# A helical minibinder against a molybdopterin synthase sulfur carrier

We begin with a 65-residue minibinder that lays its second and third helices across the strands and loops of its target, the molybdopterin synthase sulfur carrier subunit from Frigoribacterium. All structures and binding outcomes here come from computation, not measurement.

Starting binder: SIKEEIKRGYREIEFLKEKIIGDNPEARRQIDYLLKIARKLEKENPEKALQVLEFAIEALLEAAQ

Target: MTTIDPHPTTDPRPPADAAAPTGVSATGVSATLRFFAAARTAVGRDDQRVEVPAGERPTVGRLLTEVRPVEGTSAADFRDVLLRCSFLVDGLTTRDREQLVPDGAVIDVMPPFAGG

This is the structural model for those sequences.
Amino acid sequence: MTTIDPHPTTDPRPPADAAAPTGVSATGVSATLRFFAAARTAVGRDDQRVEVPAGERPTVGRLLTEVRPVEGTSAADFRDVLLRCSFLVDGLTTRDREQLVPDGAVIDVMPPFAGG
Amino acid sequence: SIKEEIKRGYREIEFLKEKIIGDNPEARRQIDYLLKIARKLEKENPEKALQVLEFAIEALLEAAQ
Repeated sequence: MTTIDPHPTTDPRPPADAAAPTGVSATGVSATLRFFAAARTAVGRDDQRVEVPAGERPTVGRLLTEVRPVEGTSAADFRDVLLRCSFLVDGLTTRDREQLVPDGAVIDVMPPFAGG
Repeated sequence: SIKEEIKRGYREIEFLKEKIIGDNPEARRQIDYLLKIARKLEKENPEKALQVLEFAIEALLEAAQ
């Protein structure tokens, strides 16, 4: 299991397949976001394939910026709903929007249940 | 053991699902999906399966407030 490495403390030699700074994708990342309940309503889709290009950090938060709600939905409602969501990245629960996402992942977007 | 905790988690979710969300179709679909994910993870990663179950239980308890 790999935790987040927020910064190098010295001048380390990077591995060959991770020549960029920590967490930057050398090839880019494609992921599928699946929206549930209020998130599905706010986005207007069941799911959306999104991409982060090479040279960027493919975090949950970065992938969420690629979500495109269906025309006619309120941008403020969409943003508010997504702010309250938790996520499953290939079954791993997380609330950390800095969580790195592997290429090909499925991210479930889970809003809180409505109370009572 | 983690297998025993997982079994307890499933039982608790079935109980809470009926008591707290009842016939809410979106909430039931969301919980049933989480259970499906947990079942798929049990063999290869029981700790992650348990994390999914605990997430579901917390979400159900928060909805009861």

From the binder's helix 2, E26 pairs with target R40, while Q30, Y33 and L34 gather around target M110. From helix 3, F55 rests on the target's strands, and A59, L60 and A63 meet its loop residue F113. Each trial edits the binder and is compared with the best design so far, the reference.

## Across the target's strands

Our first trial is Y33I. The tyrosine hydrogen-bonds to target R34 and D108 and lies against F36 and M110. The variant is far inferior by the score. It has no reliable pose, but isoleucine cannot make those hydrogen bonds, which may explain the loss.

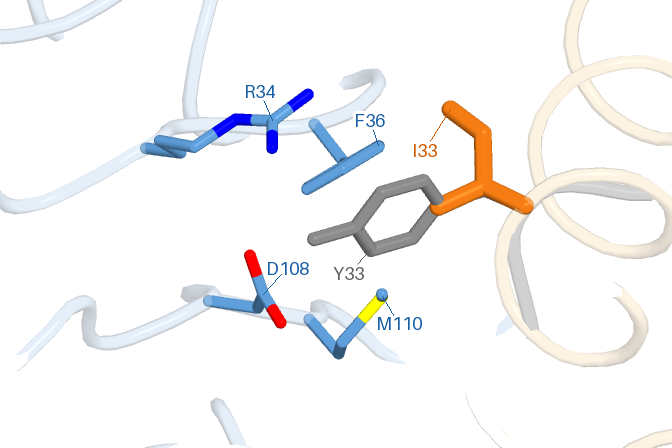
Y33I laid onto the earlier pose near target R34, F36, D108 and M110, with the old side chain gray, the new one orange and target residues blue. The close-ups each come from a single predicted structure, whose polar contacts are dashed; some don't hold up in repeat predictions, and the text doesn't count them.

Next door, L34W replaces a leucine touching target L88 and M110. This design is predicted to bind much more weakly and cannot be placed with confidence. Perhaps the double ring is too large here.

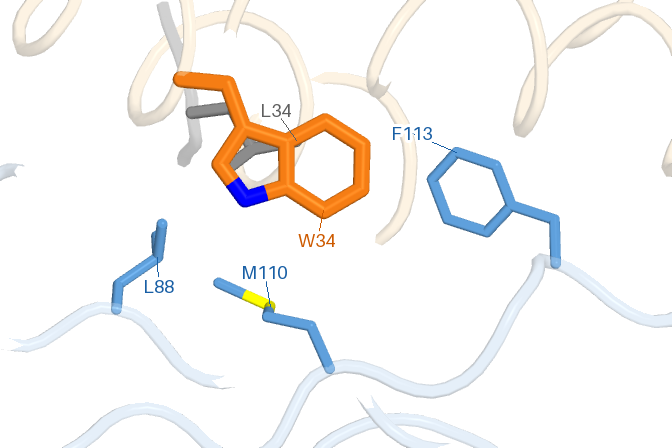
L34W beside target L88, M110 and F113.

Now take E26N with A59L. The glutamate touches target A37 and forms a salt bridge with R40; the alanine touches F113. Predicted binding is weaker. N26 only grazes its partners, while L59 stays on target F113, binder A27 joins it, and binder F55 reaches target M110. The lost salt bridge is a plausible cause, though we cannot separate the edits.

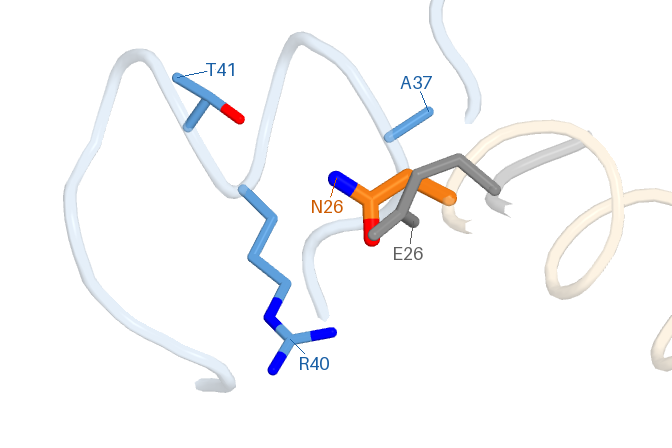
E26N near target A37, R40 and T41.

L34V with F55L changes two residues that share target L88, with L34 also meeting M110 and F55 meeting S86 and T93. By the score, the pair is far inferior. No dependable pose emerges; shrinking both side chains may leave this surface poorly covered.

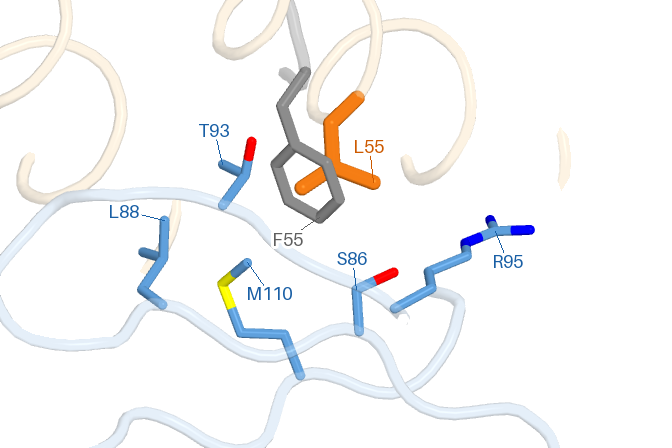
F55L among target S86, L88, T93, R95 and M110.

With Y33H we return to the tyrosine that bonds to target R34 and D108. The variant is predicted to bind more tightly and becomes the reference. Histidine gives up R34 but keeps F36, M110 and the hydrogen bond to D108. Recalling isoleucine, we might infer that a ring able to hydrogen-bond suits this spot.

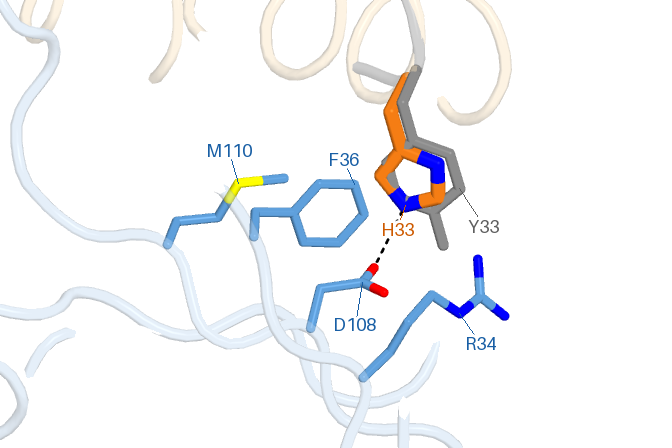
Y33H with target R34, F36, D108 and M110.

Carrying H33 forward, we try F55M, replacing the ring over target S86, L88 and T93. Modelled binding is much weaker, and the pose is uncertain. In this particular design, a flexible chain may be a poor substitute for the ring.

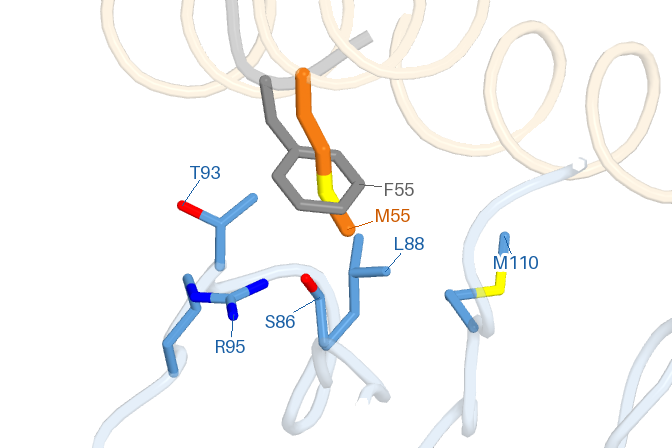
F55M facing target S86, L88, T93, R95 and M110.

## The F113 loop and the strand at T93

Consider Q30M with A59M. The glutamine touches target F36, M110 and F113 and hydrogen-bonds to the backbone of P111; the alanine touches F113. The pair is superior by the score, so both edits enter the reference. M30 loses the hydrogen bond, keeps the other contacts and adds target A37. M59 stays against target F113, which binder I21 and A27 now reach too. Fuller nonpolar packing probably helps, but neither edit can take sole credit.

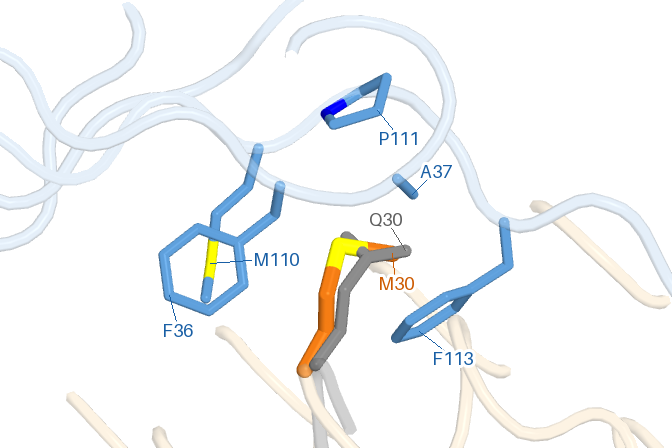
Q30M among target F36, A37, M110, P111 and F113.

F55D puts an acid in place of the ring touching target S86, L88 and T93. It is expected to bind far more weakly. Aspartate retains only T93, and a short, charged group is probably poor cover for this partly nonpolar surface.

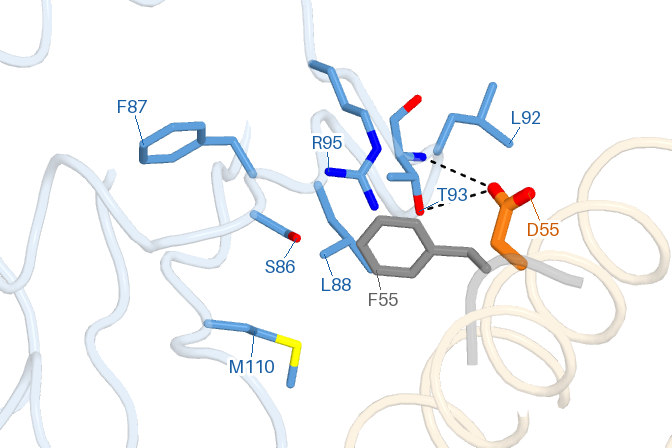
F55D with nearby target residues including S86, L88 and T93.

What about L60F, where the leucine leans on target F113? The result is far inferior by the score. The new ring still meets F113, so the contacts leave this unexplained.

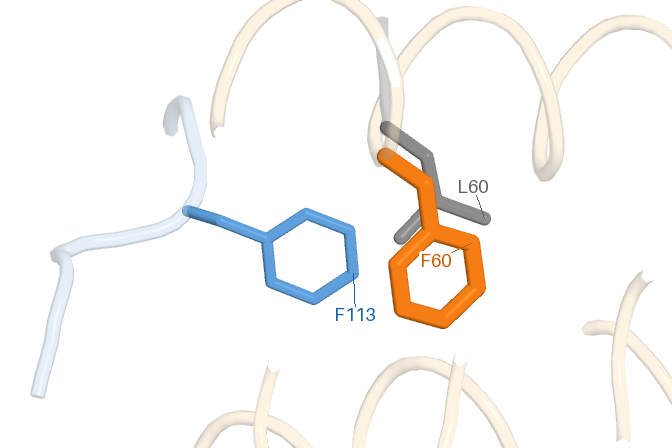
L60F beside target F113.

Q51F changes a glutamine that just brushes target T93. The prediction is weaker binding. Phenylalanine hardly reaches T93 either. Binder R29 gains target F36, but binder M30, H33 and L34 lose target A37, M110 and L88, respectively, suggesting an unfavorable shift along helix 2.

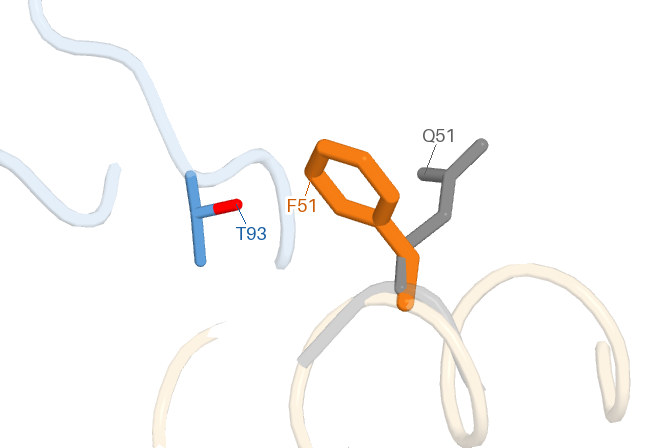
Q51F near target T93.

Then comes A63I, enlarging an alanine that touches target F113. This variant is predicted to bind much more weakly. Isoleucine keeps that contact and binder R29 gains target F36, but binder I21, M30 and H33 lose target F113, A37 and M110, respectively. The branched side chain may nudge the binder out of position.

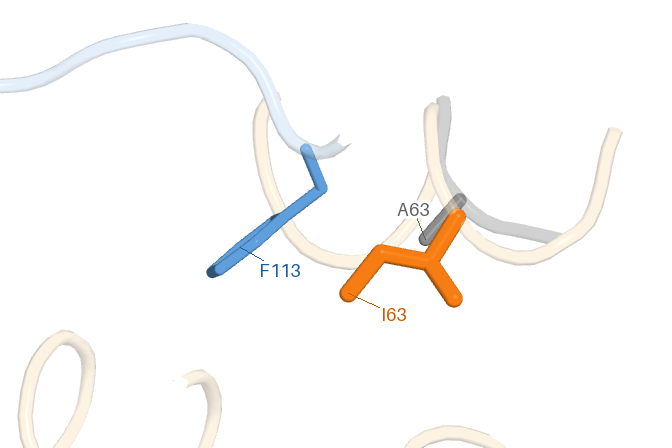
A63I beside target F113, with the old binder laid onto the new pose.

## From the L88 patch to the R40 edge

L34F revisits the leucine against target L88 and M110. The design is superior by the score, and F34 joins the reference. It keeps both partners, while binder M30 gains target P111 and binder F55 gains target T94. A single ring may fill a space that tryptophan overfills.

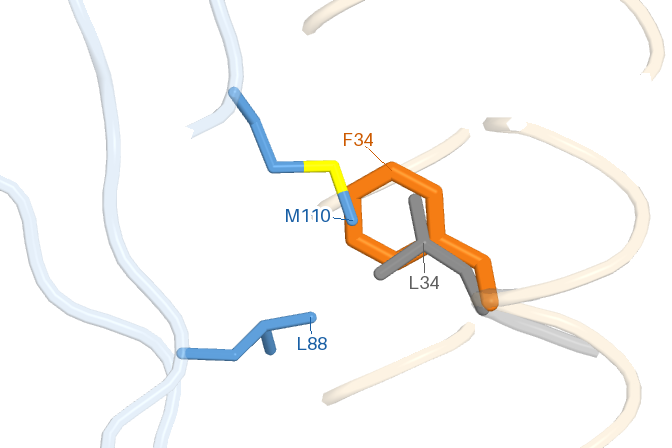
L34F with target L88 and M110.

Now combine E26R, at the glutamate touching target A37 and paired with R40, with L60M, at the leucine on target F113. Computed binding is far weaker. R26 touches A37 and hydrogen-bonds to its backbone, M60 keeps F113, and binder R29 no longer sits close to R40. Replacing a salt-bridging acid with a positive charge probably costs something, though L60M may contribute.

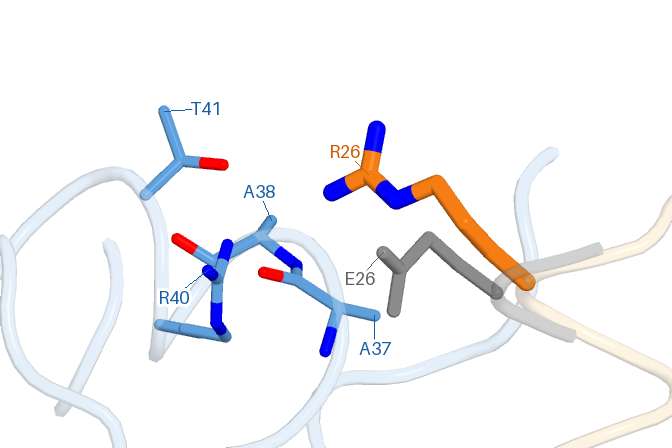
E26R near target A37, A38, R40 and T41.

R29M with M59Y replaces an arginine near the similarly charged target R40 and a methionine on target F113. The score marks this pair as far inferior. Without a trustworthy pose, we can only suspect that tyrosine crowds the loop; either edit could be responsible.

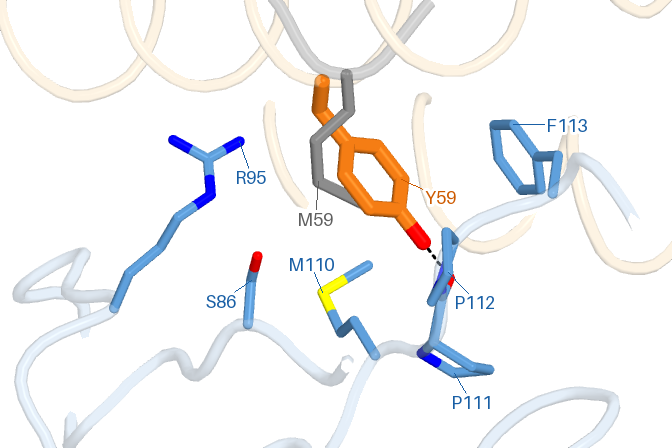
M59Y with target residues including M110, P111, P112 and F113.

M30Y with A63Y introduces two tyrosines. Both old residues touch target F113, and M30 also meets F36, A37, M110 and P111. The variant is predicted to bind far more weakly. Its placement is unresolved, possibly because the added rings leave too little room around F113.

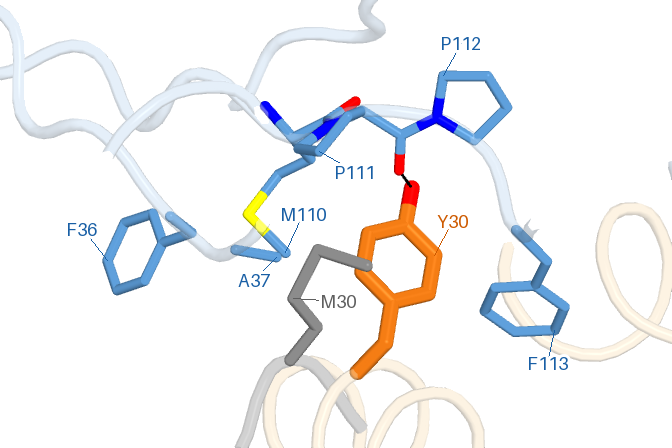
M30Y among target F36, A37, M110, P111, P112 and F113.

R29E with F55M reverses the charge beside target R40 and replaces the ring now touching target S86, T93, T94 and R95. This pair is predicted to bind more tightly and becomes the reference. E29 rests on F36 and takes over the R40 salt bridge from binder E26, while M55 keeps S86, T93 and T94. Binder K48 gains target L92, and target M110 gains binder M59 but loses H33.

Remember that F55M alone was far inferior by the score. Turning repulsion into attraction may compensate, or the edits adopted since then may make methionine acceptable. These trials cannot distinguish the two.

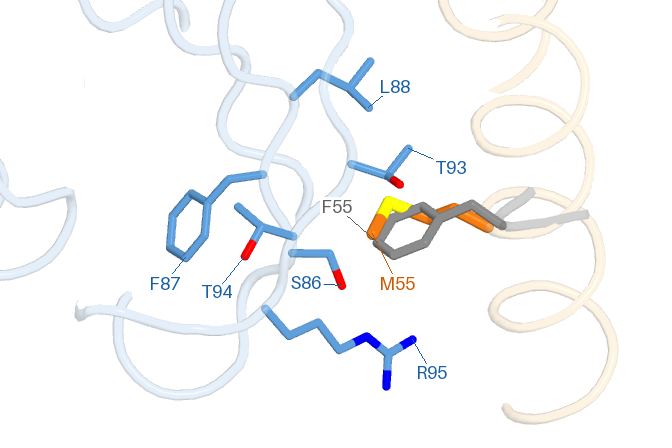
F55M beside target S86, F87, L88, T93, T94 and R95.

## The whole interface

The best design overall carries R29E, Q30M, Y33H, L34F, F55M and A59M. It is far superior to the start by the score, and its interface is predicted with confidence.

Final binder: SIKEEIKRGYREIEFLKEKIIGDNPEAREMIDHFLKIARKLEKENPEKALQVLEMAIEMLLEAAQ

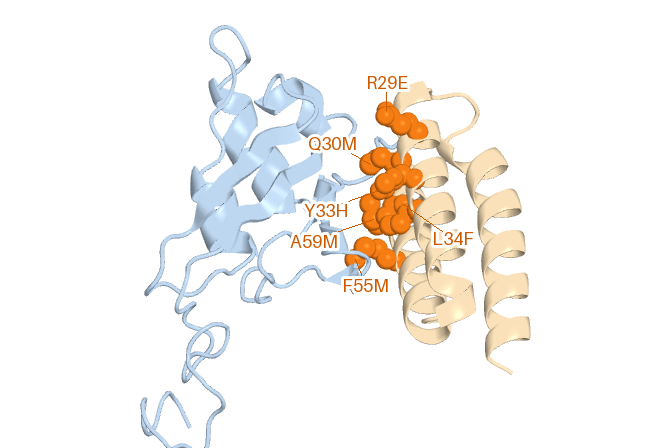
The final complex, with the target pale blue, the binder pale orange and side chains that differ from the start as orange spheres.

So what does this target want? The predictions favor a nonpolar cradle for its F113, built from binder I21, A27, M30, I31, M59, L60 and A63. Along the strands, they favor histidine at binder position 33, bonding to target D108, and phenylalanine at 34, covering target L88 and M110. Binder position 55 appears to need a sizeable nonpolar side chain, with methionine succeeding only alongside other edits. They also favor acids opposite the target's arginines: binder E29 pairs with R40, and the unedited E62 with R95.

The predictions argue against leaving target R40 without an acidic partner, and against isoleucine at binder position 33, tryptophan at 34, phenylalanine at 51 or aspartate at 55. Around target F113, they favor flexible methionines at 30 and 59, leucine at 60 and a small alanine at 63 over added aromatic bulk.